The surface that this binder came to cover was mostly helical, with a patch at the target's N-terminus alongside. The target was a gene transfer agent family protein from Alphaproteobacteria, or possibly one domain of it.

Target sequence: MLLGDIIAHLDDEAVAAEALVQLDDLVLLGRVRDASSQAGVAPGAFAARAVRLFSDGAADEDWITMLGIMGQSAEPGLACLRRMVEFALRPPERSQTCEHGH

The binder was a 123-residue nanobody, with three variable loops (CDR1, CDR2 and CDR3) on a supporting framework.

Starting sequence: EVQLVESGGGLVQAGGSLRLFCAASGFTDDSHTDAWLRQAPGKRREWVATIVWKGLIFYADSVKDRFTISRDNAKNTVSLQMNSLKPEDTAIYFCARLQEEKDDGSEEFEIYWGQGTQVTVSS

Here is the predicted structure of the unmutated complex.
């Protein structure tokens, strides 16, 4: 299975919007609706953007953990989307503002 | 103690092949996910391939149809067969293992890292 095929599929706004609904997670969907409204985009566009943000910015641990969860899931594409959307909704602690020099 | 040790790196000409190995020791659980990542000079580490405990396999697009991840549970090793190598495949290659930290149903995981093995592909 090619992870890039899954990611490219979810990068489509219409596909991402349908996948958000299929997650059947009202709490997560509410968070997505709030965030997408603040960004001035539809929820599907937010989800597709989240996929790109994860692909470009996730740490090694986020990648390995997501793939482990996907591999245990009956629906790896939905598991992938959930993790990528959750990554995009995280507080900005990942800004690494306390990153130190040695 | 747990340990991951990579081997099989080296110098190879473009178009060539190389096989990496990751030997795992000290782990007590067969429910693990293994991955290969690589870091080229001056770049961030990037994910390459993953094999989950049930055997499902994922690849990065940059290596599709050229690299093959496999696992030998009897030897507790994970391998990466690399074919049709390109200069852009030059990197330090790391193996990693994702293991559930606790069996209480929580999704808490621990990631263990090897020290890496150098692969250099010359043109």
């Amino acid at each position: 299975m090619l992870l890039g095929d899954i990611i490219a599929h979810l990068d489509d706004e219409a596909v991402a919007a349908e996948a958000l609904v299929q997650l059947d997670d009202l709490v997560l969907l509410g968070r997505v609706r709030d965030a997408s409204s603040q960004a001035g985009v539809a929820p599907g566009a937010f989800a597709a953007r989240a996929v790109r943000l994860f692909s470009d910015g996730a740490a090694d641990e986020d990648w390995i953990t997501m793939l482990g969860i996907m591999g245990q899931s009956a629906e790896p594409g939905l598991a992938c989307l959930r993790r990528m959307v959750e990554f995009a909704l995280r507080p900005p602690e990942r800004s690494q503002t306390c990153e130190h020099g040695h | 103690e747990v340990q991951l040790v990579e081997s099989g790196g080296g110098l190879v000409q473009a178009g060539g092949s190389l096989r990496l190995f990751c030997a795992a020791s000290g782990f007590t659980d067969d429910s693990h996910t293994d991955a290969w990542l690589r870091q080229a000079p001056g770049k961030r580490r990037e994910w390459v391939a993953t094999i989950v405990w049930k055997g499902l396999i994922f690849y990065a697009d940059s290596v599709k149809d050229r690299f093959t991840i496999s696992r030998d549970n009897a030897k507790n090793t994970v391998s990466l067969q690399m074919n049709s190598l390109k200069p852009e495949d030059t990197a330090i290659y790391f193996c990693a293992r994702l293991q559930e930290e606790k069996d209480d149903g929580s999704e808490e995981f621990e990631i263990y890292w090897g020290q890496g093995t150098q692969v250099t592909v010359s043109s």

Every structure and binding outcome here was computed, and none was measured. Residues were numbered sequentially along each chain, without an antibody scheme. Each trial made one or more replacements in the reference, meaning the best design so far, and was judged against it.

## Trial 1: S31N

Of the starting design and its S31N variant, the better predicted binder was the variant. The starting design had no reliable placement on the target, yet the new asparagine in CDR1 formed no lasting contact, so the contacts did not explain the gain. S31N was carried forward.

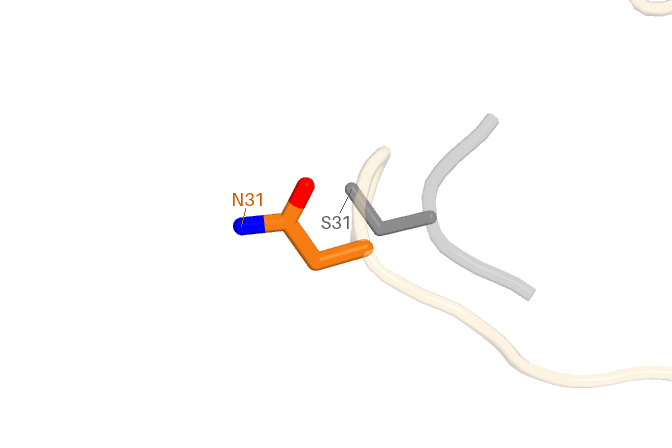
S31N, with no target residue near enough to draw; close-ups show the old side chain in gray, the new one in orange and target residues in blue. Only one of the repeated predictions is pictured each time, with dashes for its possible hydrogen bonds; the discussion ignores those that don't recur across predictions.

## Trial 2: F58P/E107R/F109L/I111L

F58P/E107R/F109L/I111L left the predicted hold on the target far looser than the reference's. In CDR2, F58 had rested against target M1 and L67. In CDR3, E107 had formed a salt bridge with target R83, F109 had covered target T65 and I69, and I111 had met target E61 and I64. The variant found no convincing fit and was dropped. Losing aromatic rings, reversing a charge or constraining the backbone with proline could each have contributed.

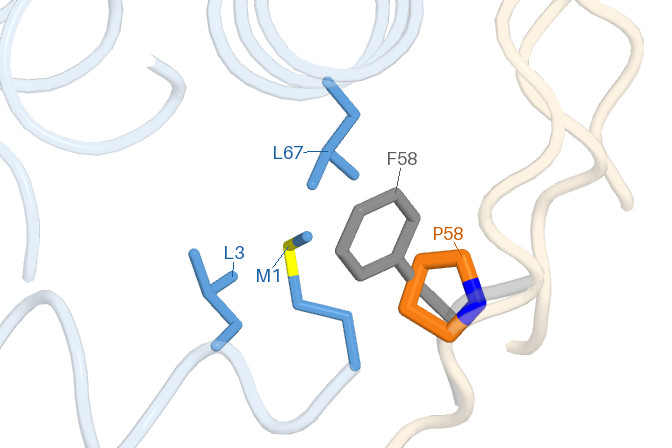
F58P laid onto the earlier design's pose, with target M1, L3 and L67.

## Trial 3: T50L/K54F/F58R/A96S

T50L/K54F/F58R/A96S yielded a binder predicted to grip far less firmly than the reference. Binder T50 and F58 had both leaned on target L67, while A96 had grazed target I64 and K54 had lacked a steady partner. A charged arginine may have suited the greasy patch around L67 poorly, but no replacement was isolated, and the variant's placement was uncertain.

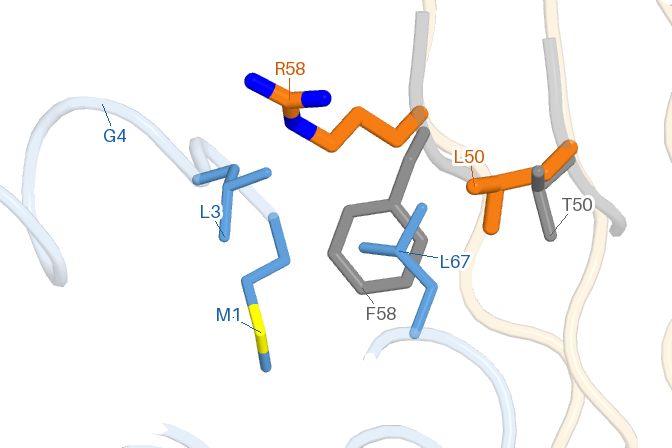
F58R and T50L laid onto the earlier design's pose, with target M1, L3, G4 and L67.

## Trial 4: F109Y

Following F109Y, the nanobody was predicted to bind more weakly. The phenylalanine had lain against target T65 and I69, and adding just a hydroxyl left the complex without a dependable arrangement. In this version of CDR3, the polar group may have been hard to accommodate near the target's nonpolar I69. The reference stood.

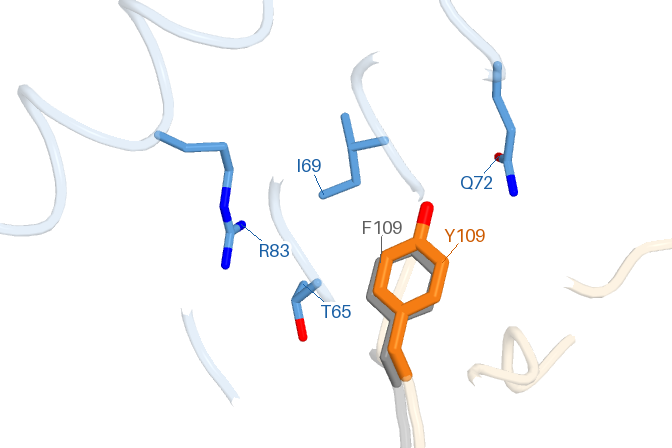
F109Y beside target T65, I69, Q72 and R83.

## Trial 5: I57A/A96I/L98A/F109L

I57A/A96I/L98A/F109L, within the binding loops, strongly disfavored predicted binding. Binder I57 and A96 had only brushed target M1 and I64, respectively, but L98 and F109 had together covered target I64, T65 and I69. Shrinking that pair plausibly stripped nonpolar cover from the helix, although the other replacements may have mattered too. No clear binding geometry emerged.

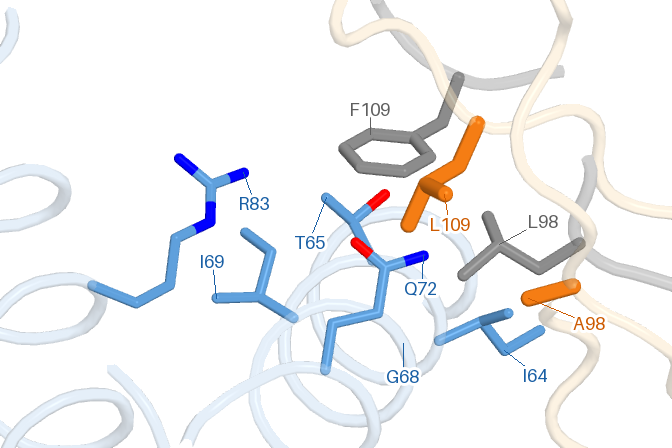
F109L and L98A near target I64, T65, G68 and I69.

## Trial 6: V52W

Against the target, the V52W variant performed far worse than the reference in the prediction. The CDR2 valine had sat on target G71. Glycine has no side chain, so a partner can come very close to the helix backbone. Tryptophan was probably too large for that close approach, and the variant could not be placed reliably.

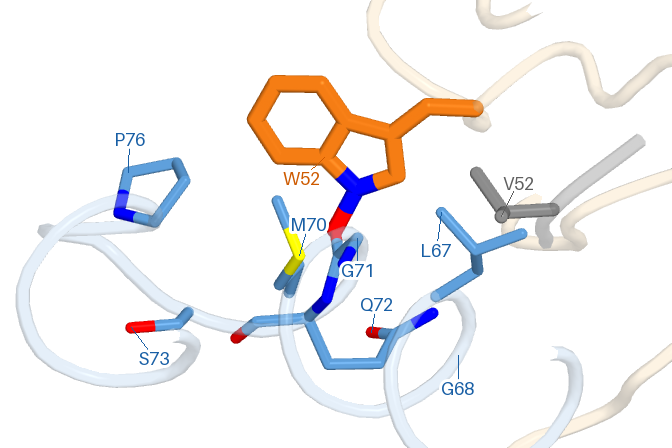
V52W among target L67, G68, M70, G71 and Q72.

## Trial 7: V52A

Between the reference and the V52A variant, neither was clearly the better predicted binder. Alanine still reached target G71, suggesting that a methyl group was enough there. Elsewhere, the salt bridge from binder E107 to target R83 disappeared without an evident net cost. The reference kept its valine.

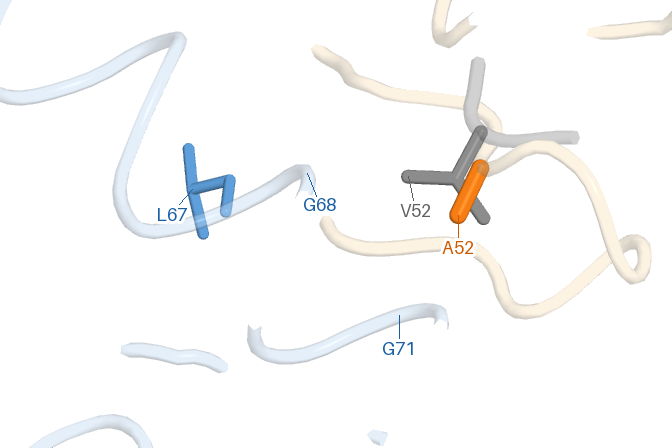
V52A facing target L67, G68 and G71.

## Trial 8: V52A/F109Y/E110K/I111Y

V52A/F109Y/E110K/I111Y tightened the predicted hold on the target, and all four replacements entered the reference. Binder A52 stayed on target G71, Y109 kept target T65 but lost I69, and position 110 had no steady contact before or after. Where I111 had touched target E61 and I64, Y111 lay against E61 and hydrogen-bonded to T65.

In the framework, binder R44 gained hydrogen bonds to the backbone of target D56 and A58, as did binder D61 to that of target G4. Binder L98, meanwhile, lost touch with target T65. The new polar contacts offered a plausible explanation, but no single replacement could take the credit. Notably, F109Y had been unfavorable alone, so its cost was either outweighed or altered by its new neighbors.

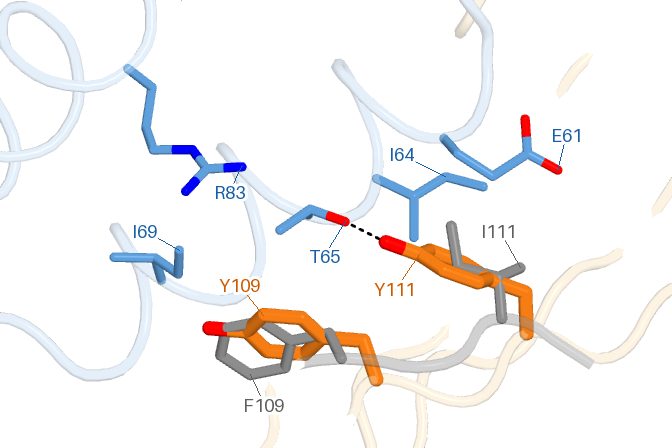
I111Y and F109Y with target E61, I64, T65, I69 and R83.

## Trial 9: T50M

T50M produced a nanobody expected to grip far less firmly than the reference. The short threonine in CDR2 had fitted against target L67, whereas the methionine variant had no well-defined placement. Methionine often pairs well with leucine, so its extra length was a likelier problem than its nonpolar character.

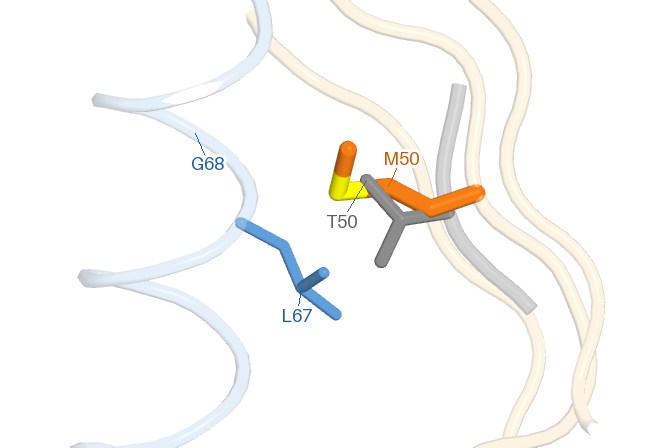
T50M next to target L67 and G68.

## Trial 10: A52Q/Y59L/L98F/E100S

After A52Q/Y59L/L98F/E100S, predicted binding was much weaker, with no trustworthy model of the complex. Binder A52 had contacted target G71, L98 had met target I64, E100 had hydrogen-bonded to target Q72, and Y59 had skimmed the target's N-terminus. Larger side chains at 52 and 98 may have crowded the helix, though their effects could not be separated from the rest.

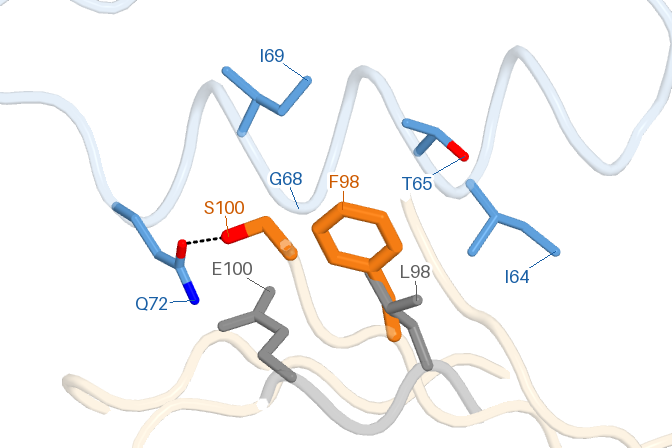
L98F and E100S along target I64, T65, G68, I69 and Q72.

## Trial 11: A96D

A96D, at the base of CDR3, weighed heavily against predicted binding. Alanine had made only glancing contact with target I64, yet the aspartate variant had no secure fit. Burying a charge near that nonpolar side chain may have been costly, or the aspartate may have disturbed the loop's footing.

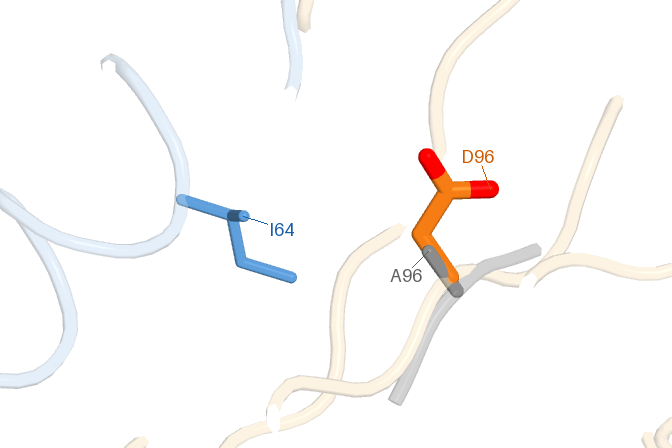
A96D beside target I64.

## Trial 12: W53S/F58I/E100Q/Y111K

The W53S/F58I/E100Q/Y111K variant was predicted to perform far worse against the target than the reference. Binder W53 and E100 had both engaged target Q72, F58 had spanned target M1, L67, M70 and G71, and Y111 had held target E61 and T65. With rings removed from both CDR2 and CDR3, no credible arrangement remained, and the loss could not be assigned to one position.

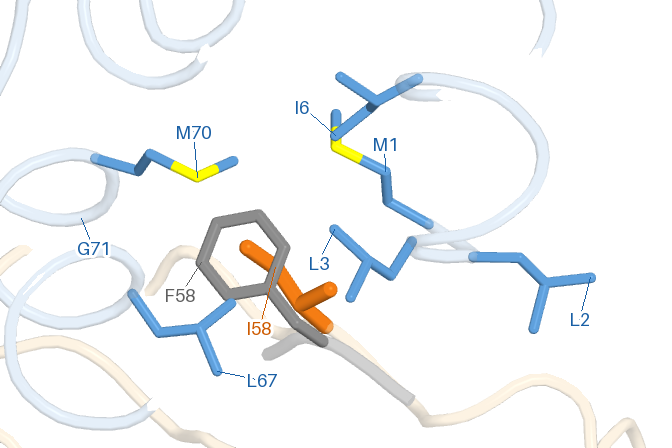
F58I among target M1, L3, I6, L67, M70 and G71.

## Trial 13: Y111T

Of the reference and the Y111T variant, the better predicted binder was the reference, by a wide margin. Threonine retained a hydroxyl but was probably too short to lie along target E61 and reach target T65 as tyrosine had. The variant's position on the target was unresolved.

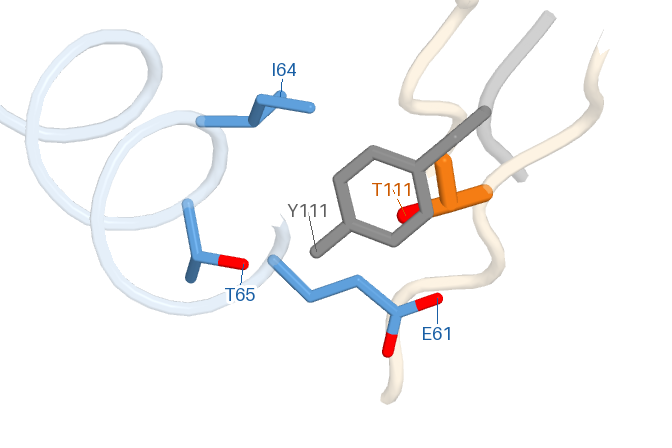
Y111T opposite target E61, I64 and T65.

## Trial 14: Y111P

Y111P left the modelled hold far looser than the reference's, again without a clear fit. Proline offered neither the aromatic surface that had met target E61 nor a side-chain hydrogen bond to target T65. It may also have distorted the end of CDR3. Tyrosine stayed.

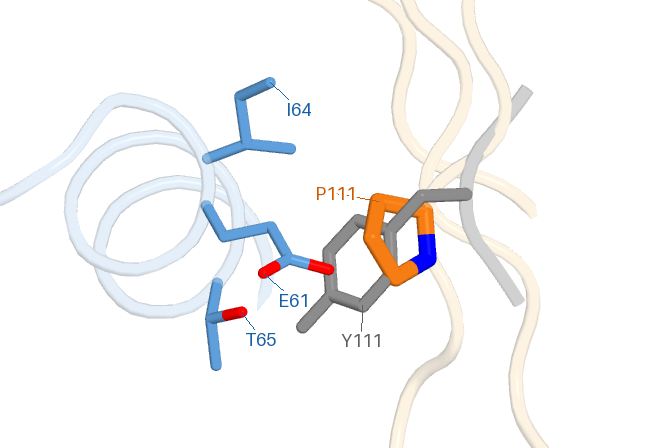
Y111P with target E61, I64 and T65.

## Trial 15: W53S

W53S gave a binder predicted to grip far more firmly than the reference, and it was carried forward. The bulky CDR2 tryptophan had pressed against target Q72, whereas serine hydrogen-bonded to it. Binder F58 also gained contact with target I6. A small polar side chain seemed a better match for glutamine and may have let the loop settle closer. The same replacement had appeared in trial 12, where its companions evidently masked any benefit.

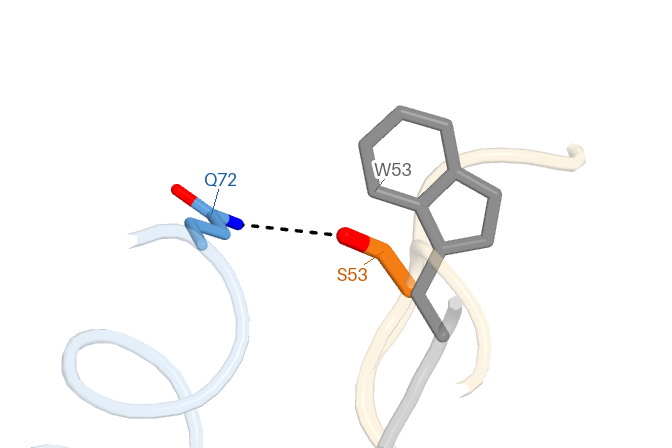
W53S beside target Q72.

## Trial 16: D29G/A52V/L56M/Y111T

Following D29G/A52V/L56M/Y111T, the nanobody was expected to bind much more weakly and lacked a reliable placement. Binder D29 had made no steady contact, A52 and L56 had shared target G71, and Y111 had touched target E61 and I64 while hydrogen-bonding to T65. Y111T was a reasonable suspect, having been damaging alone in the previous reference, but the others could have added to the loss.

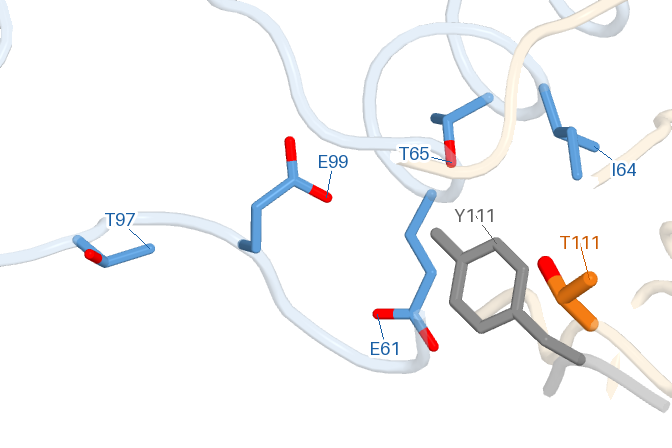
Y111T near target E61, I64, T65, T97 and E99.

## Trial 17: F58M

F58M, within CDR2, strongly disfavored computed binding. Phenylalanine had reached target M1, I6, L67, M70, G71 and P76, of which methionine kept only L67 and M70. Binder W47 also lost target W63, and binder I57 and Y59 lost their backbone hydrogen bonds to target M1. The broad, rigid ring apparently braced the junction between the target's N-terminus and helix in a way that a flexible nonpolar chain could not.

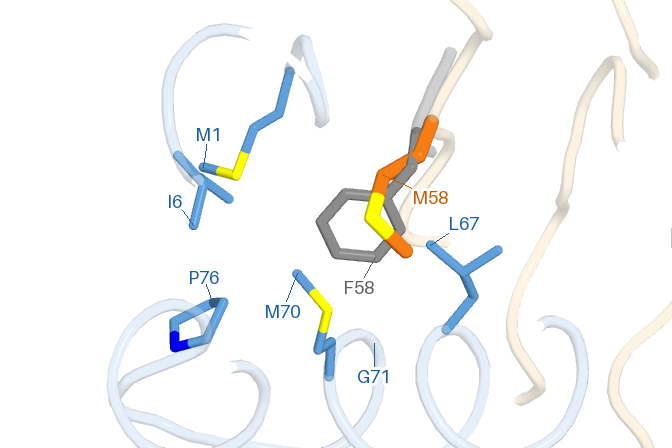
F58M surrounded by target M1, I6, L67, M70, G71 and P76.

## What the target asked of a binder

The best design overall came from trial 15. It carried S31N/V52A/W53S/F109Y/E110K/I111Y, had a confidently modelled interface, and was predicted to bind far better than the starting design.

Final sequence: EVQLVESGGGLVQAGGSLRLFCAASGFTDDNHTDAWLRQAPGKRREWVATIASKGLIFYADSVKDRFTISRDNAKNTVSLQMNSLKPEDTAIYFCARLQEEKDDGSEEYKYYWGQGTQVTVSS

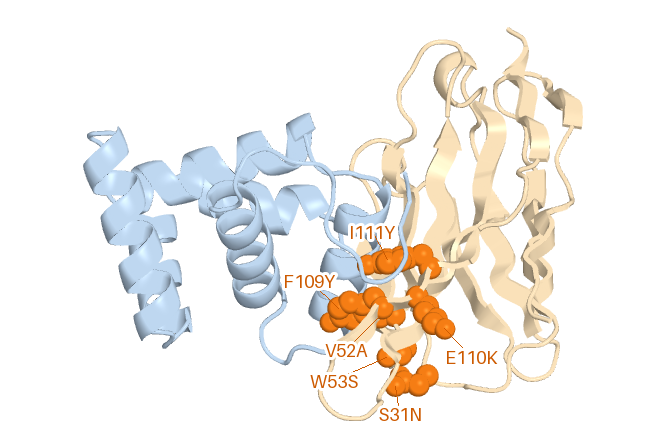
The final complex, with the target in pale blue, the binder in pale orange and side chains that differ from the start as orange spheres.

Much of the predicted interface rested on framework residues that were never varied. Binder W47 covered target L3, W63 and L67, binder L37 and W113 met target D60 and I64, and binder R45 formed a salt bridge with target D60. In CDR2, the backbones of I57 and Y59 paired with the target's N-terminus.

Among the CDR2 side chains, the predictions favored phenylalanine at 58 to span the target's nonpolar patch, a compact threonine at 50 against target L67, alanine or valine at 52 over target G71, and serine at 53 to hydrogen-bond with target Q72. In CDR3, they favored alanine at 96 near target I64 and tyrosine at 111 across target E61, I64 and T65. Binder L98 and Y109 also lined the helix, though L98 was never changed alone and Y109 was favored only in combination.

The changes to avoid, by these predictions, were added bulk at binder positions 50 and 52, a negative charge at 96, and loss of the aromatic ring at 58 or 111.